Our target was a methylmalonyl-CoA mutase domain-containing protein.

Target sequence: MKTVAARGEGIDEVVEALEKHRAWMEEHGVLTERRLARASQEIETIAVTALRRRIGDLHGDRRLSALAERIVAGELDPYRAADSLVEGVTEG

Starting minibinder: DKAKKIVDKIMKRIQKAFGKEMKKIMKEMKKIKKKMKKAKKAKKKKKKAKKLAKLKKKMAENAIIINLLPKILNKVMRKLKKKMKKS

Folding the sequences together gives this model.
């Protein structure tokens, strides 16, 4: 759990940021088409940034590095390697 | 419905960005392989082989991440759908 900040917070952080933005729009009671389009772009930026941070946090991760070495050696494929990581990355 | 379109657009942007990065890595690997064939000194050849191995590992890491992205996005989508249906 202590290193979970890099593993799990990325998904929850993305969801929280998106919900906070949606809630703000509902709280103010104004959703014009122009504001909706801008809000959508902001949601995209937040989600992309959060996902890039989570992926960047995996950079240097010993599990990612070890799985990559197995793929290079022909012992594993990326899809199965991703399955091994998905629970640790999304659960936190 | 609009939330789904936004998430799909984000996924396509991310996949495109990683695809471009992997193409750049593949180009660099081809250049290094070409230079290795031209290298006449064992020391230079060994240095280029180390660089190639590092790029191979980087490609494998990116491939894992690319396969991980849809799995993460699916979980984000499920959480967003639950919150949107409550409103």
């Amino acid at each position: 759990m202590k290193t979970v900040a890099a593993r799990g917070e990325g998904i929850d952080e993305v969801v929280e940021a998106l919900e906070k933005h949606r809630a703000w729009m509902e709280e103010h009671g104004v959703l014009t088409e122009r504001r909706l389009a801008r809000a959508s772009q902001e949601i995209e930026t937040i989600a992309v940034t959060a996902l890039r941070r989570r992926i960047g946090d995996l950079h240097g991760d010993r599990r990612l590095s070890a799985l990559a070495e197995r793929i290079v050696a022909g012992e594993l494929d990326p899809y199965r390697a991703a399955d091994s990581l998905v629970e640790g990355v999304t659960e936190g | 419905d609009k939330a789904k379109k936004i998430v799909d657009k984000i996924m396509k942007r991310i996949q495109k960005a990683f695809g471009k990065e992997m193409k750049k890595i593949m180009k660099e690997m081809k250049k290094i392989k070409k230079k290795m064939k031209k290298a006449k000194k064992a020391k230079k050849k060994k240095k280029k082989a180390k660089k190639l191995a590092k790029l191979k590992k980087k490609m494998a890491e990116n491939a894992i991440i690319i396969n991980l992205l849809p799995k993460i996005l699916n979980k984000v989508m499920r959480k967003l759908k639950k919150k949107m249906k409550k409103s």

All structures were computed, and every verdict on binding came from those models rather than from measurement.

The first round put tyrosine in place of Lys2, in the binder's first helix, and predicted affinity rose. The starting design could not be placed reliably on the target, but now Tyr2 rested against the target's Leu36. An aromatic ring plausibly suited that leucine better than a charged side chain did, and this design became the baseline.

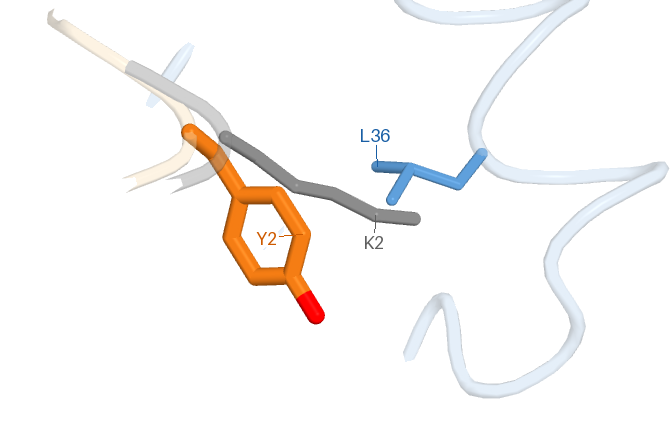
Tyrosine (orange) in place of Lys2 (gray), with target Leu36 (blue) and the old binder laid onto the new pose. These views use one predicted model apiece and draw its polar contacts as dashes; the text follows the consensus of the predictions, so the two can differ.

Round two combined serine in place of Asp1, histidine in place of Ala53 and leucine in place of Lys83. Predicted affinity rose sharply. At the binder's tip, Ser1 grazed the target's Glu19, which aspartate might have repelled. In the second helix, His53 hydrogen-bonded to target Glu69 and leaned on Val72, where alanine had lacked a steady partner, while Leu83 gave up the lysine's contact with Glu19. No single mutation could take the credit, and all three were carried forward.

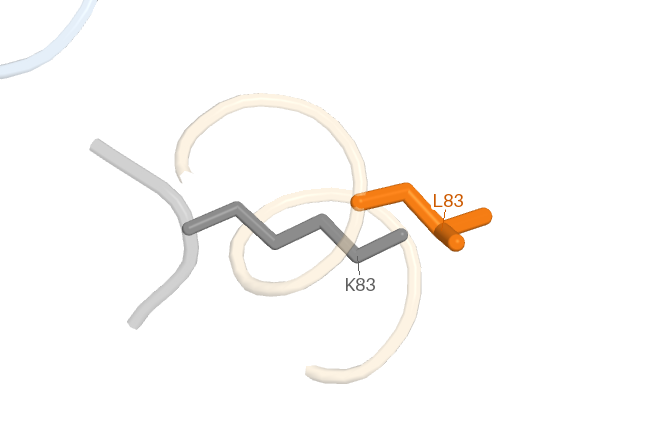
Leucine in place of Lys83, with the old binder laid onto the new pose and no target residue near enough to draw.

Next came histidine in place of Asn62, and predicted affinity fell. The asparagine, in the second helix, had only brushed the target's His59, and the histidine found no lasting contact. The binder shifted, however, and its first helix lost packing against target Leu36, Ile43 and Glu44, which may explain the decline. Asn62 stayed.

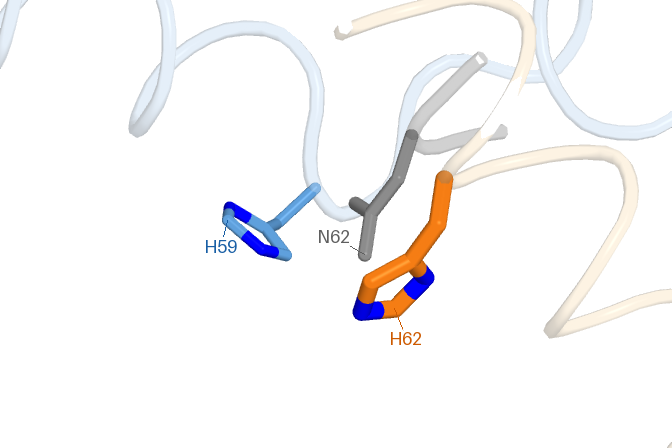
Histidine in place of Asn62, with target His59.

With glutamate in place of Leu68, predicted affinity also fell. This second-helix leucine had nestled against the target's Ala82, Leu85 and Val86, whereas glutamate only skimmed the first two. A charge was probably a poor match for so hydrophobic a patch, and the baseline kept its leucine.

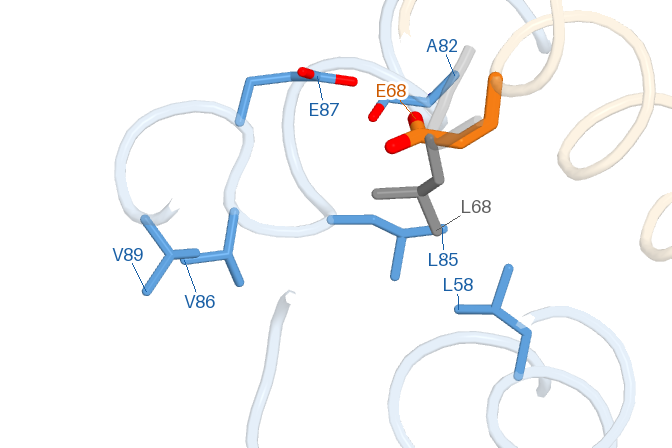
Glutamate in place of Leu68, with target residues including Ala82, Leu85 and Val86.

Round five tried phenylalanine in place of Ile65 and brought a large fall in predicted affinity. The ring kept the isoleucine's target partners, Ile55, His59 and Leu64, and added Leu58, but the binder's neighbouring Ile64 lost touch with target Ala68. The extra bulk may have disturbed a close fit, so reaching more residues was no guarantee of improvement. The mutation was dropped.

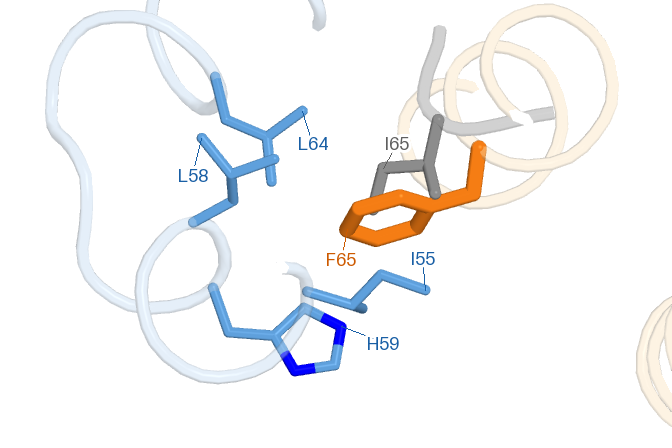
Phenylalanine in place of Ile65, with target Ile55, Leu58, His59 and Leu64.

Round six brought phenylalanine in place of Lys4, tyrosine in place of Ile10 and methionine in place of Leu68. Predicted affinity fell. Phe4 lost the lysine's faint contact with target Val15. Tyr10 kept target Val48 but traded Glu44 for Leu51 and a hydrogen bond to Arg52. Met68 retained the leucine's partners and added target Leu58, while the binder's Ile65 parted from target Leu64. The blame could not be divided, and none of the three was kept.

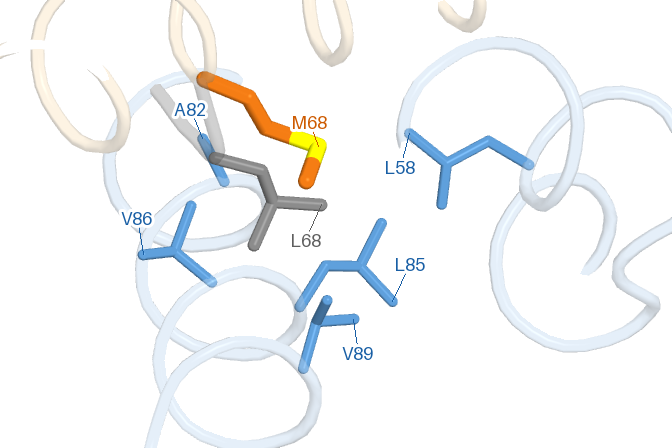
Methionine in place of Leu68, with target Leu58, Ala82, Leu85, Val86 and Val89.

Then came valine in place of Ala63, lysine in place of Arg78 and arginine in place of Lys79, all in the second helix. Predicted affinity held steady. Valine sat on target Pro78 as alanine had. Lys78 lost a salt bridge to target Glu13, while Arg79 gained a hydrogen bond to the backbone of target Gly92 and remained near the like-charged Arg54. Gains and losses may have cancelled, and the baseline stood.

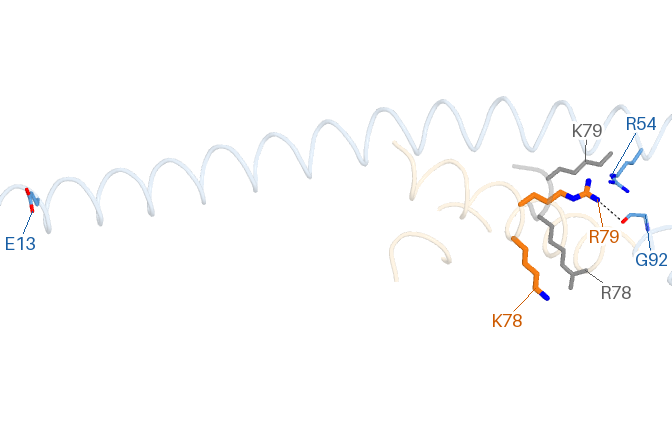
Arginine in place of Lys79 and lysine in place of Arg78, with target Glu13, Arg54 and Gly92.

In round eight, leucine in place of the binder's Ile64 made predicted affinity fall steeply. Both side chains met the same hydrophobic pocket, formed by the target's Leu64, Leu67, Ala68, Ile71, Ala81 and Ala82, so the contacts did not explain the result. Since these isomers differ in where they branch, the pocket may have been sensitive to shape. Isoleucine remained.

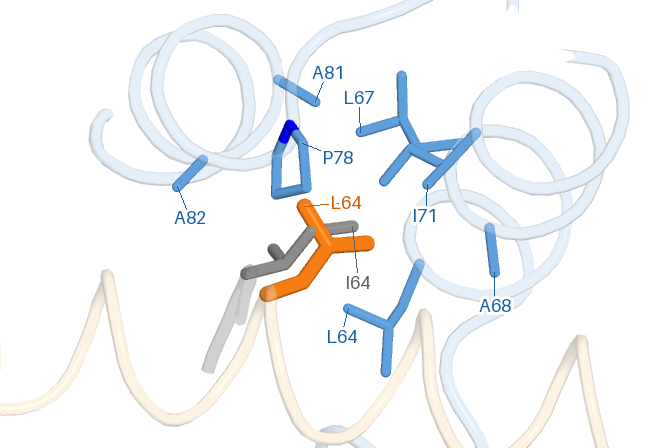
Leucine in place of binder Ile64, with target residues including Leu64, Leu67, Ala68 and Ile71.

Phenylalanine in place of Ala63 left predicted affinity about level. The ring lay against target Pro78, just as alanine and valine had, while some packing on target Ala68 and Val89 disappeared elsewhere. This position seemed to accept bulk without rewarding it, and alanine stayed.

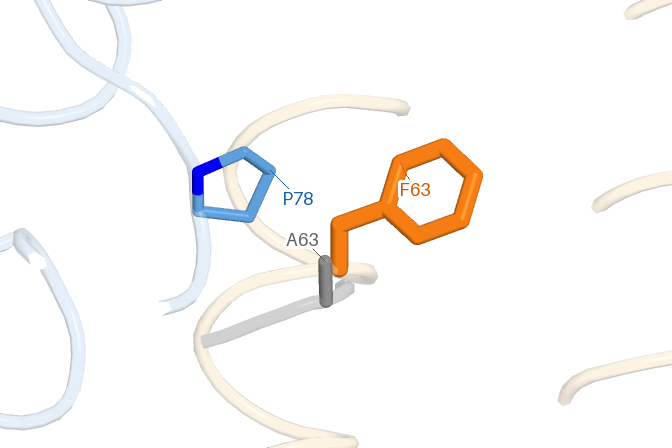
Phenylalanine in place of Ala63, with target Pro78.

Round ten put arginine in place of Ala60, and predicted affinity fell. Arginine kept the alanine's contacts with target Ala68 and Ile71 and reached Val72. Nearby packing was rearranged, though, with the binder's Lys57 moving from target Glu69 to Ala68 and its Ala63 leaving target Pro78. A long, charged side chain probably crowded this nonpolar spot, and it was not adopted.

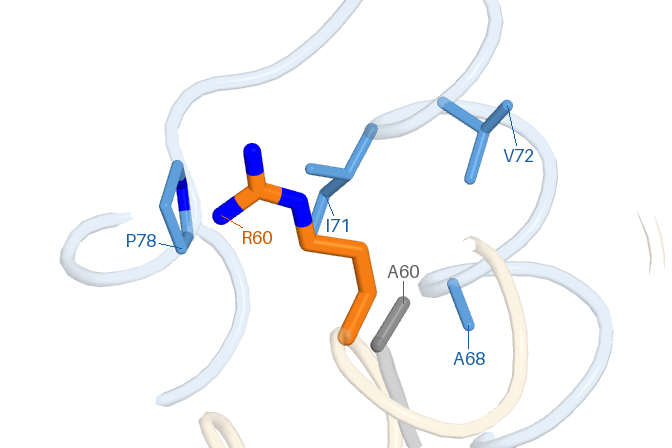
Arginine in place of Ala60, with target Ala68, Ile71, Val72 and Pro78.

With glycine in place of Lys71, predicted affinity rose. The lysine had lain against the target's Val86 and Thr90, whereas glycine made only a glancing contact with target Arg7. Glycine usually destabilizes a helix, and the contacts offered no clear reason for the gain. Perhaps removing a long side chain let the second helix settle differently. This design became the baseline.

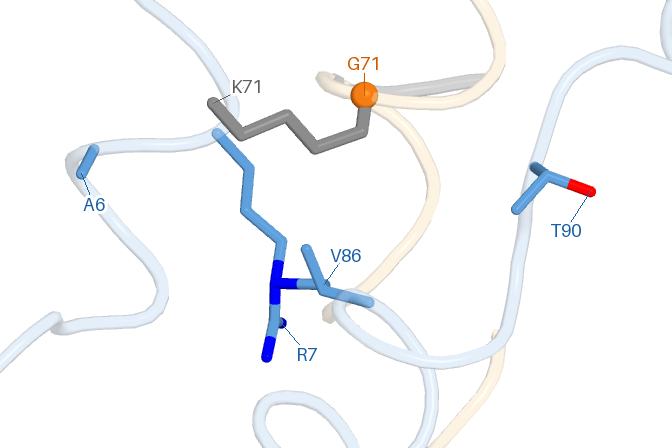
Glycine in place of Lys71, with target Ala6, Arg7, Val86 and Thr90.

Round twelve tested alanine in place of Lys58, and predicted affinity hardly moved. Neither side chain at this second-helix position engaged the target consistently, so there was presumably little to gain or lose. The baseline kept lysine.

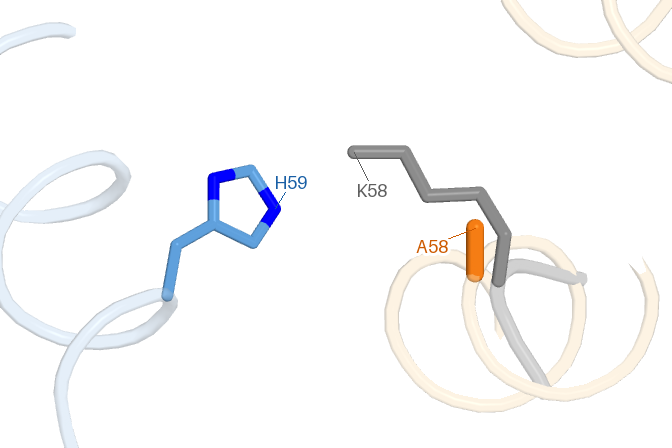
Alanine in place of Lys58, with target His59.

For alanine in place of Asn67, predicted affinity was again essentially unchanged. Both residues rested on the target's Tyr79, suggesting that the asparagine's amide was dispensable. The mutation was not carried forward.

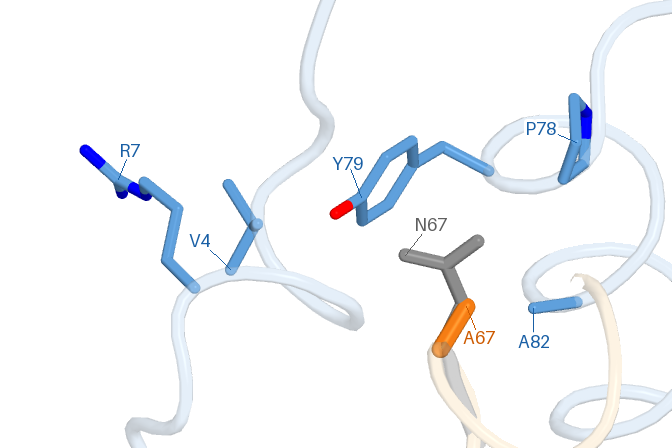
Alanine in place of Asn67, with target residues including Pro78, Tyr79 and Ala82.

Methionine in place of Asn74 produced no clear change in predicted affinity. It lay over target Gly10 as asparagine had. Elsewhere the binder gained a backbone hydrogen bond to target Arg7 and packing on target Ile43, without evident benefit, so asparagine remained.

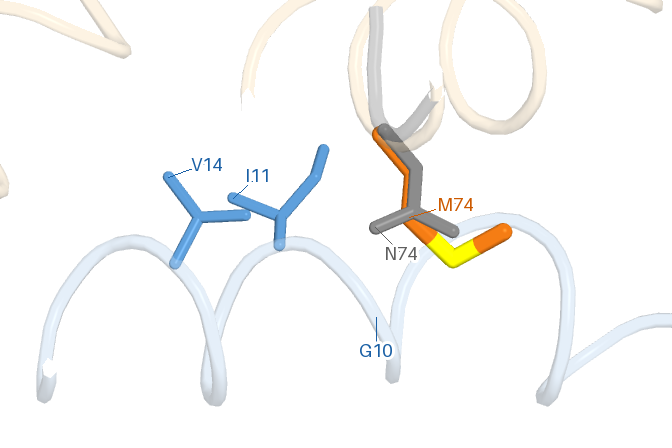
Methionine in place of Asn74, with target Gly10, Ile11 and Val14.

Round fifteen tried valine in place of Ile65, and predicted affinity stayed about the same. Valine kept target Ile55 and Leu64 and exchanged His59 for Leu58. Set beside the phenylalanine result, this suggested a site suited to a compact, branched side chain rather than a large ring. The baseline was unchanged.

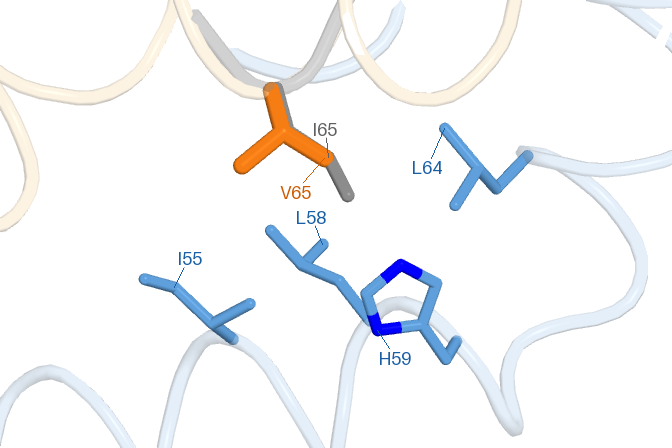
Valine in place of Ile65, with target Ile55, Leu58, His59 and Leu64.

Round sixteen combined serine in place of Ile10, alanine in place of Asn67 and lysine in place of Gly71. Predicted affinity fell a long way. Ile10 had covered target Glu44, Ala47 and Val48, but serine scarcely reached Glu44 and Val48. Ala67 stayed on target Tyr79, and Lys71 met target Val86 and formed a salt bridge with Asp83. The binder shifted, and its tip lost its hydrogen bonds to target Glu19. Ala67 alone had been neutral, so the likelier causes were the lost hydrophobic packing at position 10 and the reversal of the glycine mutation. All three were discarded.

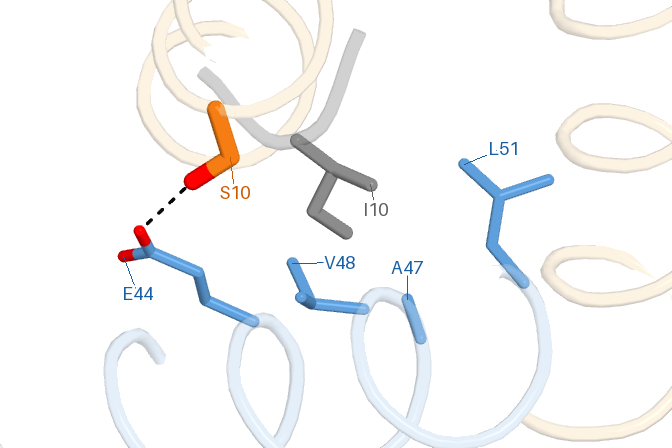
Serine in place of Ile10, with target Glu44, Ala47, Val48 and Leu51.

With leucine in place of Met84, near the end of the second helix, predicted affinity was flat. Leucine preserved the contact with target Leu18 and added His21. One hydrophobic side chain apparently served as well as the other, and methionine stayed.

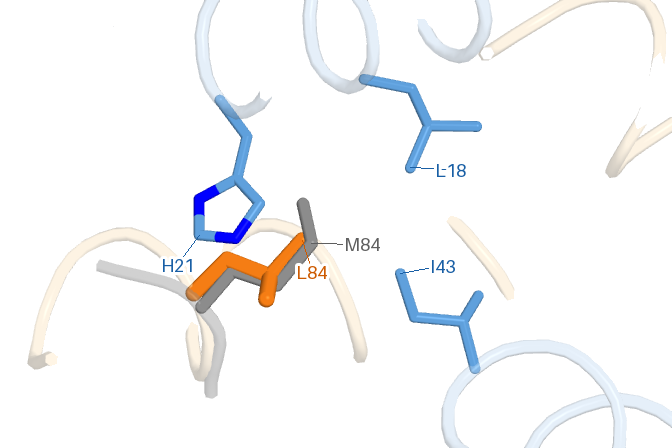
Leucine in place of Met84, with target Leu18, His21 and Ile43.

The best design was therefore the baseline from round eleven, carrying Ser1, Tyr2, His53, Gly71 and Leu83. Its interface was modelled with confidence, and its predicted affinity stood far above that of the start.

Final sequence: SYAKKIVDKIMKRIQKAFGKEMKKIMKEMKKIKKKMKKAKKAKKKKKKAKKLHKLKKKMAENAIIINLLPGILNKVMRKLKKLMKKS

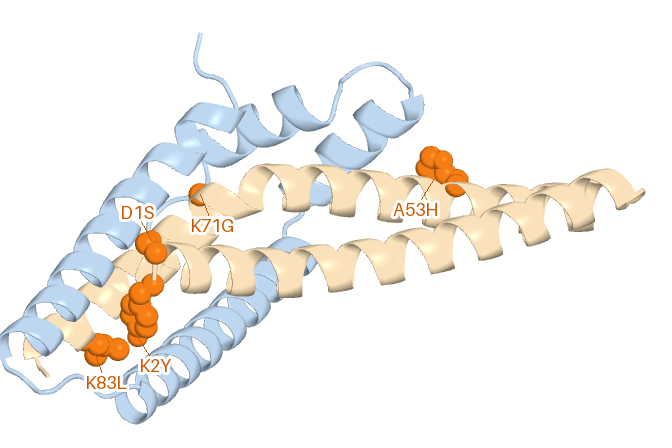
The final complex, with the target pale blue, the binder pale orange and the side chains that differ from the start as orange spheres.

So what did this target want from a binder? The predictions favored closely fitted nonpolar side chains along the second helix: a small Ala60 against target Ala68 and Ile71, isoleucine at 64 in the adjoining pocket, isoleucine or valine at 65 against target Ile55 and Leu64, and Leu68 against target Ala82 and Leu85. They also preferred glycine to lysine at binder position 71.

On the first helix, they favored Tyr2 against target Leu36 and probably Ile10 against target Val48, although Ile10 was never changed alone. Hydrogen bonds from Ser1 to target Glu19 and from His53 to target Glu69 belonged to the best model, with their separate worth untested. Binder positions 58, 63, 67, 74 and 84 tolerated the substitutions tried. The predictions argued against arginine at 60, histidine at 62 and glutamate at 68, and most strongly, among single mutations, against leucine at 64 and a bulky ring at 65.